Q: The target is an anti-sigma factor antagonist from Solirubrobacterales: MNVDGAALTSAQHGDHVIISVSGELDVFNAARIVALVEAAVPTHAHGAVIDLSDVGFLDSTAIRKLFALTSRLGERRQRVRLVTPGGSIVLRTLQLVEFGRAAPLHDSLEEALAELA

The starting minibinder is: DDKEERYRIKFFMRFLQADVKIFAENELSGGDREERRRKLKKLYKEAVDAAESKLEKYRKDNR

Backbone model:
Amino acid sequence: MNVDGAALTSAQHGDHVIISVSGELDVFNAARIVALVEAAVPTHAHGAVIDLSDVGFLDSTAIRKLFALTSRLGERRQRVRLVTPGGSIVLRTLQLVEFGRAAPLHDSLEEALAELA
Amino acid sequence: DDKEERYRIKFFMRFLQADVKIFAENELSGGDREERRRKLKKLYKEAVDAAESKLEKYRKDNR
Repeated sequence: MNVDGAALTSAQHGDHVIISVSGELDVFNAARIVALVEAAVPTHAHGAVIDLSDVGFLDSTAIRKLFALTSRLGERRQRVRLVTPGGSIVLRTLQLVEFGRAAPLHDSLEEALAELA
Repeated sequence: DDKEERYRIKFFMRFLQADVKIFAENELSGGDREERRRKLKKLYKEAVDAAESKLEKYRKDNR
């Protein structure tokens, strides 16, 4: 699924869904992309791993919508984990806003999946 | 201490969000979308660097 400079794919992994996002998320596409991420999480899933490894940029609009997404999924008892590679501007930004309070941040998809057990 | 640091980061991020939005609206009105994106990314990256520098200075001043 491609939306104005960003794309996502999803795959089931046990009781969770892995949603891989690529490109750049900003005010021009963040609402649509985050809505698609939410739609990719089945209501019966225990949670989602959102893999941002290939996302090169997040603006403040994208971050606010990700916060809101974690809140909405949390109300459905669906937990969110994020994957971000170390050293990226995306990770630095998420750390500055303390996004880890809303969802654990992982250095790799393998690490995130190991934590699901 | 951790609470004070968290408030400072949240304050900087709220300020950053408002500043970036205002600047982008003023600079990108009527322009090409890809140019708007490029300028927004540049300003946002500069603001992140500045916020990290301010946090580092706060930590030094309060150690």

A: Every structure and outcome here is computed, with no experimental confirmation.

Q: Is p.Phe15Leu predicted to weaken or strengthen the binder's association with the target?

A: Strengthen it greatly, so this becomes the template for further replacements. Binder Phe15, in helix 1, has no lasting contact, and leucine only grazes target Ser60 and Thr93. However, binder Phe11 now rests against target Thr93 and Val97, and binder Phe12 against target Ile63, while helix 2 gives up some contacts. The smaller side chain may let helix 1 settle closer.

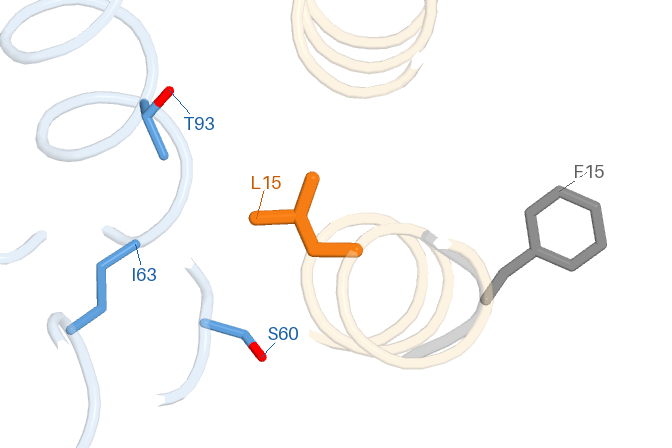
The p.Phe15Leu site near target Ser60, Ile63 and Thr93, with the old binder laid onto the new pose (old side chain gray, new orange, target blue). These views use one predicted model apiece and draw its polar contacts as dashes; only those that persist from model to model count as bonds in the text.

Q: Where does p.Arg33Ile land relative to the template?

A: Below it in the predictions. In helix 2, isoleucine keeps the contact with target Phe28 but loses arginine's salt bridge to target Asp4. This acidic patch probably prefers a positive partner.

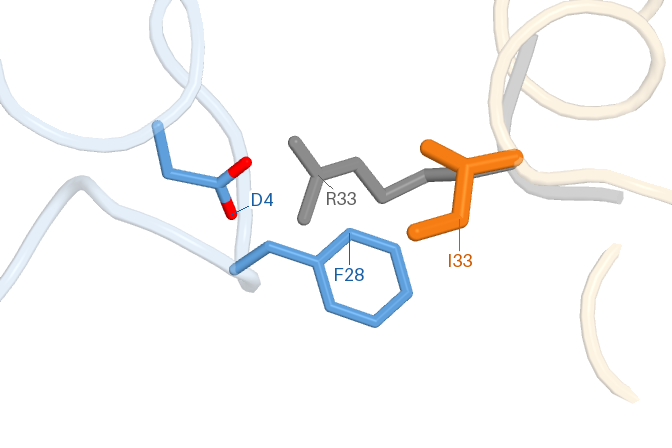
The p.Arg33Ile replacement beside target Asp4 and Phe28.

Q: Is p.Lys41Ile a help, a hindrance, or neither?

A: A large predicted hindrance, leaving no reliable complex. Binder Lys41, in helix 2, pairs with target Glu24 and lies against Phe57. A short, branched side chain probably cannot replace its reach and polar tip.

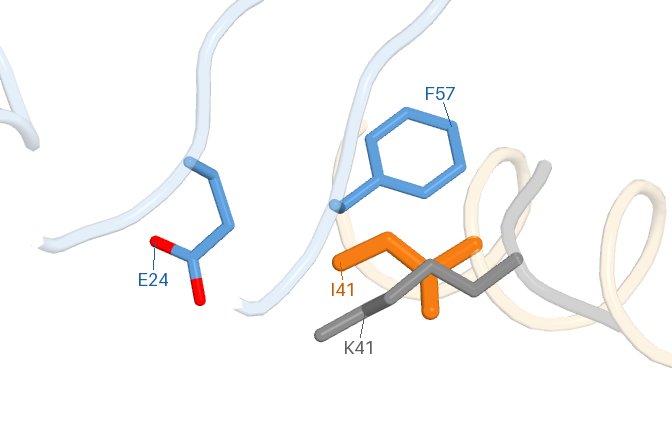
The p.Lys41Ile replacement beside target Glu24 and Phe57.

Q: Up, down, or flat: how does p.Arg8Lys+p.Leu15Glu+p.Arg37Leu affect predicted binding?

A: Far down, with no dependable placement. In the template, binder Arg8 forms a salt bridge with target Glu98, and binder Arg37 with target Glu24 and Asp26. Lysine keeps the charge at 8, leucine removes it at 37, and glutamate may bury one at 15. Their effects cannot be separated.

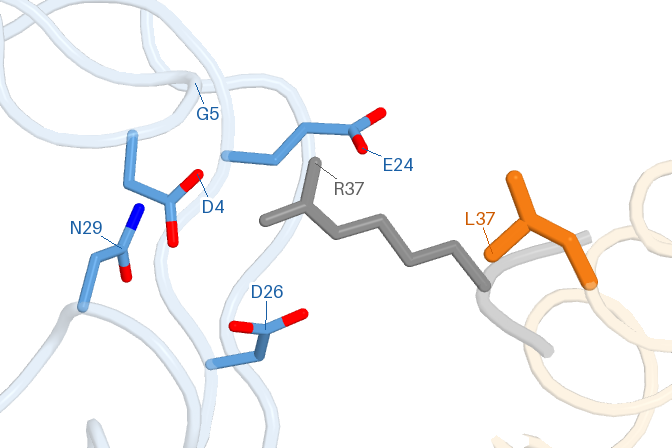
The p.Arg37Leu site near target Asp4, Gly5, Glu24, Asp26 and Asn29, laid onto the template's pose.

Q: Does p.Tyr7Ile+p.Lys21Arg+p.Lys45Glu make the binder bind better?

A: Yes, predicted binding rises, and this becomes the template. Binder positions 7 and 21 make no regular contact before or after, while Glu45 sits more firmly against target Ile89 than lysine does. Binder Arg8 gains hydrogen bonds to the backbone of target Gln95 and Leu96, though binder Lys41 loses its salt bridge. No single replacement can take the credit.

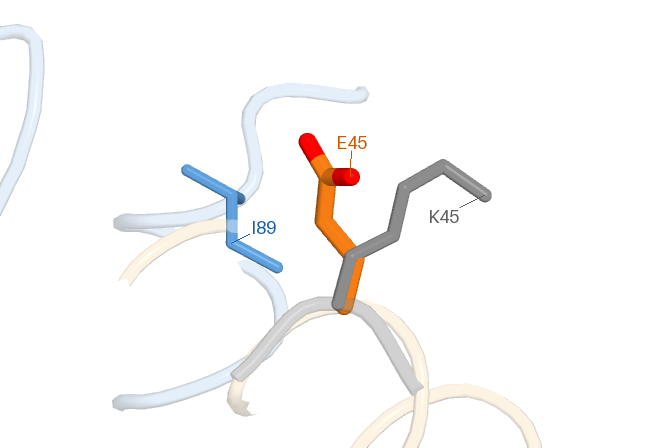
The p.Lys45Glu replacement beside target Ile89.

Q: Does p.Arg33Ile+p.Ala51Phe weaken or strengthen the modelled association?

A: It weakens it greatly. Binder Arg33 here engages target Asp4, Asp26 and Phe28, and isoleucine retains only Phe28. Binder Ala51 nestles against target Leu96, which phenylalanine merely brushes. The replacement at 33 already hurts alone, and the ring at 51 may be too bulky as well.

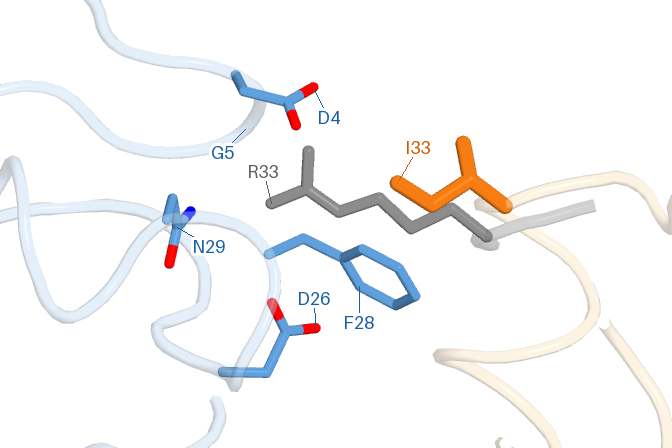
The p.Arg33Ile replacement near target Asp4, Gly5, Asp26, Phe28 and Asn29.

Q: Where does p.Leu16Lys+p.Ala47Leu land?

A: Above the template in the predictions, so it takes over. Binder Lys16 touches target Ser60 more lightly than leucine does, position 47 stays out of contact, and binder Phe12 now reaches target Phe67. The pair may improve how helix 1 sits, but the contacts do not show which replacement matters.

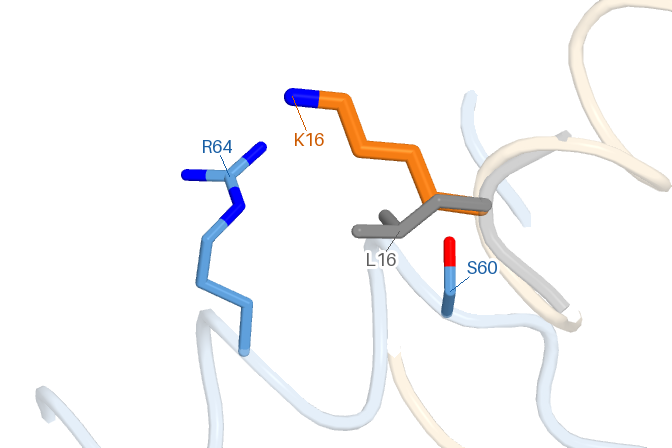
The p.Leu16Lys replacement near target Ser60 and Arg64.

Q: What is the verdict on p.Tyr58Leu: help, hindrance, or neither?

A: Neither, by prediction, so the template stays. Both side chains at this late position in helix 2 lack lasting contact with the target.

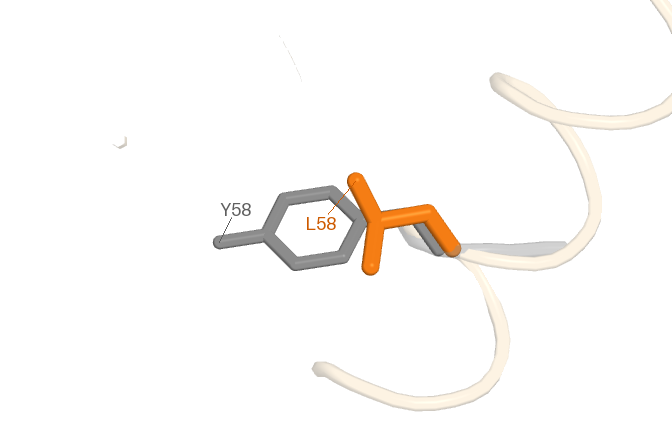
The p.Tyr58Leu replacement, with no target residue close enough to draw.

Q: Up, down, or flat for p.Phe11Asn+p.Arg36Tyr?

A: Predicted binding goes down. Binder Phe11 covers target Thr93, Leu96 and Val97, while asparagine reaches only Leu96. Binder Tyr36 keeps target Phe28 and adds Val27, but loses arginine's salt bridge to Asp26. Binder Arg8 also loses its backbone hydrogen bonds, and binder Phe12 its contact with target Phe67. A small polar residue at 11 plausibly loosens helix 1, though this variant cannot isolate that.

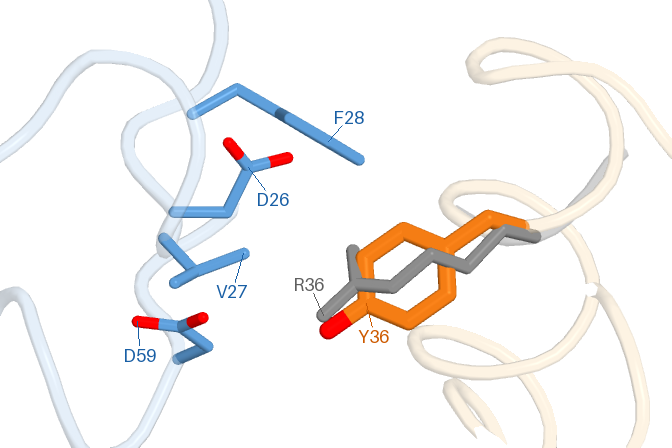
The p.Arg36Tyr replacement near target Asp26, Val27, Phe28 and Asp59.

Q: Does p.Arg36Tyr+p.Asp49Lys improve binding?

A: No, predicted binding stays about the same, and neither is kept. Binder Tyr36 again holds target Phe28 without the Asp26 salt bridge. Binder Asp49 pairs with target Arg92, which lysine only skims. Both bridges seem dispensable, perhaps because other binder residues also pair with those partners.

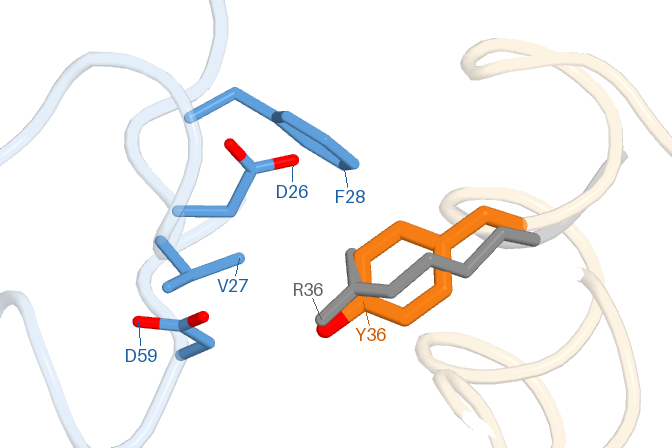
The p.Arg36Tyr replacement with target Asp26, Val27, Phe28 and Asp59.

Q: Does p.Phe11Tyr+p.Phe12Met+p.Val48Gln weaken or strengthen the association?

A: It is predicted to weaken it greatly. Binder Tyr11 now hydrogen-bonds to target Thr93. Binder Gln48 bonds to target Arg92, Thr93 and the Ile89 backbone, where valine offers nonpolar contact. Binder Met12 keeps target Val97 but loses Ile63 and Phe67. On this largely greasy surface, the new bonds probably cannot repay the lost hydrophobic fit and the cost of burying polar groups.

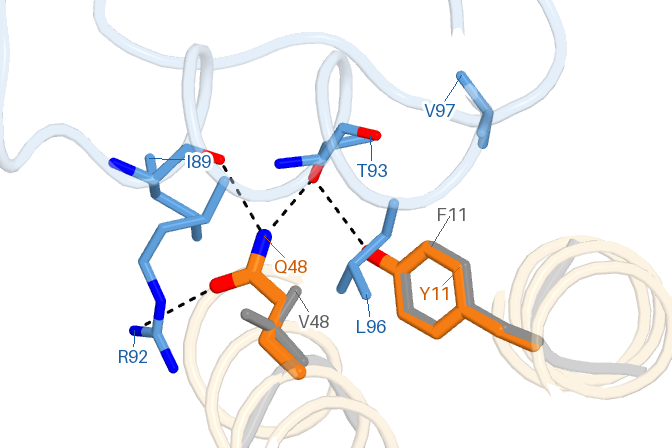
The p.Val48Gln and p.Phe11Tyr replacements near target Ile89, Arg92, Thr93, Leu96 and Val97.

Q: Where does p.Leu15Asn+p.Arg33Glu+p.Leu55Ile land?

A: Far below the template, with no trustworthy complex predicted. Binder Leu15 lightly touches target Ser60, Ile63 and Thr93, and binder Leu55 grazes target Leu96. Glutamate at 33 would face target Asp4 and Asp26, turning attraction into repulsion. That is a plausible cause, as is the polar residue at 15.

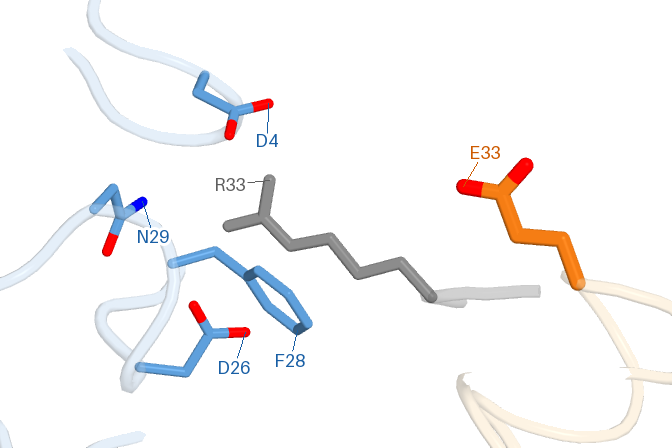
The p.Arg33Glu site near target Asp4, Asp26, Phe28 and Asn29, laid onto the template's pose.

Q: Is p.Arg36Tyr alone a help, a hindrance, or neither?

A: Neither, in the prediction, and it is not kept. Tyrosine retains target Phe28 and gives up the Asp26 salt bridge at no evident cost. This points to p.Phe11Asn as the likely problem in their combined variant.

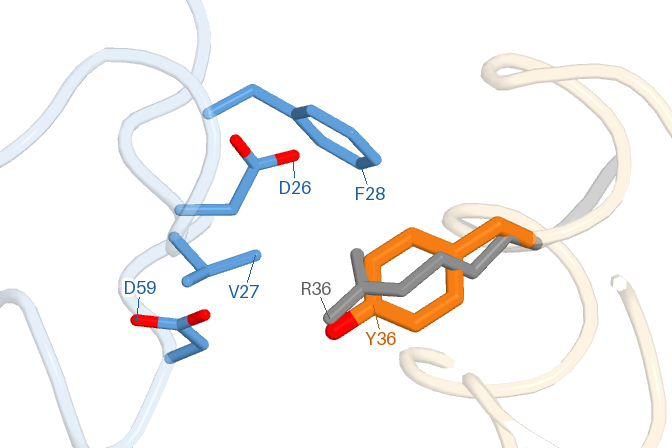
The p.Arg36Tyr replacement beside target Asp26, Val27, Phe28 and Asp59.

Q: Up, down, or flat for p.Glu34Lys+p.Lys39Arg?

A: Flat in the prediction, so the template stands. Binder Glu34 sits near the like-charged target Glu24, while lysine finds no partner, and position 39 stays out of contact. Binder Arg33 loses its bonds to the target Asp4 backbone and to Asp26, which might offset any relief.

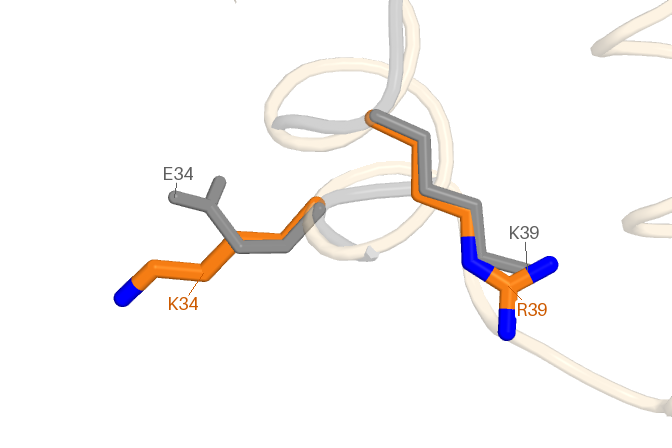
The p.Glu34Lys and p.Lys39Arg replacements, with no target residue close enough to draw.

Q: Does p.Phe12Val+p.Leu15Phe+p.Tyr44Ile make it bind better?

A: No, predicted binding is far worse, and the placement becomes uncertain. The variant removes the binder's Phe12 ring from target Ile63, Phe67 and Val97. It also removes binder Tyr44, which lies against target Phe57 and Asp59 and bonds to the Ser60 backbone, and it undoes the favorable replacement at 15. Each could contribute.

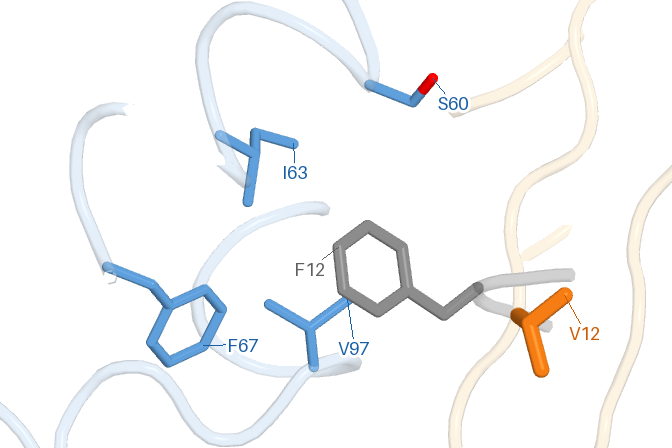
The p.Phe12Val site near target Ser60, Ile63, Phe67 and Val97, laid onto the template's pose.

Q: Does p.Glu34Lys alone weaken or strengthen the association?

A: It is predicted to do neither, and is not kept. The like-charge pairing with target Glu24 disappears with no new contact, suggesting that this repulsion costs little.

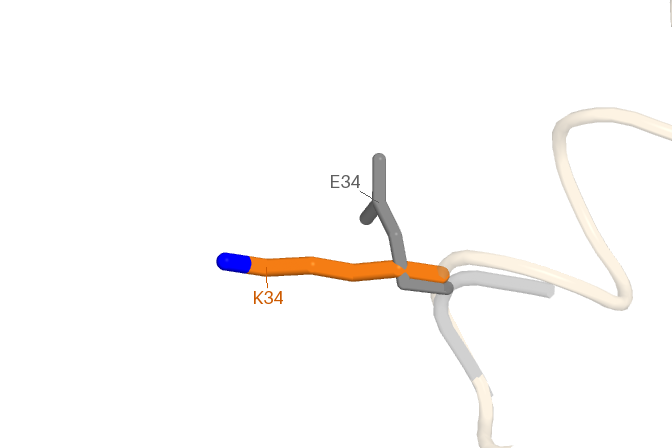
The p.Glu34Lys replacement, with no target residue close enough to draw.

Q: Which design is best overall?

A: The template carrying p.Tyr7Ile+p.Phe15Leu+p.Leu16Lys+p.Lys21Arg+p.Lys45Glu+p.Ala47Leu, which is predicted to bind far better than the start, with a confidently modelled interface.

Its sequence is: DDKEERIRIKFFMRLKQADVRIFAENELSGGDREERRRKLKKLYEELVDAAESKLEKYRKDNR

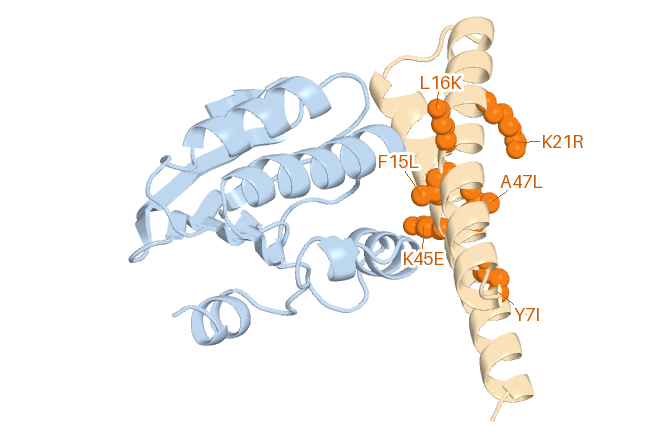
The final complex, with the target pale blue, the binder pale orange and side chains that differ from the start as orange spheres.

Q: What does this target want from a binder?

A: The predictions favor hydrophobic cover for target Ile63, Phe67, Ile89, Leu96 and Val97, supplied by binder Phe11, Phe12, Val48 and a small Ala51. Leucine suits position 15 better than phenylalanine, and binder Tyr44 lies against target Phe57.

They also favor long, positive side chains along the target's acidic loops: binder Arg33 at target Asp4 and Asp26, Arg37 at Glu24, Arg8 at Glu98, and Lys41 at Gly56 and Phe57. Binder Glu52 pairs with target Arg92. Binder positions 34, 36, 39, 49 and 58 tolerate the replacements tried.

The clearest thing to avoid is isoleucine at 33 or 41. Polar residues at 11, 15 or 48, loss of the rings at 12 or 44, and bulk at 51 also look unfavorable, although that evidence comes from combined replacements.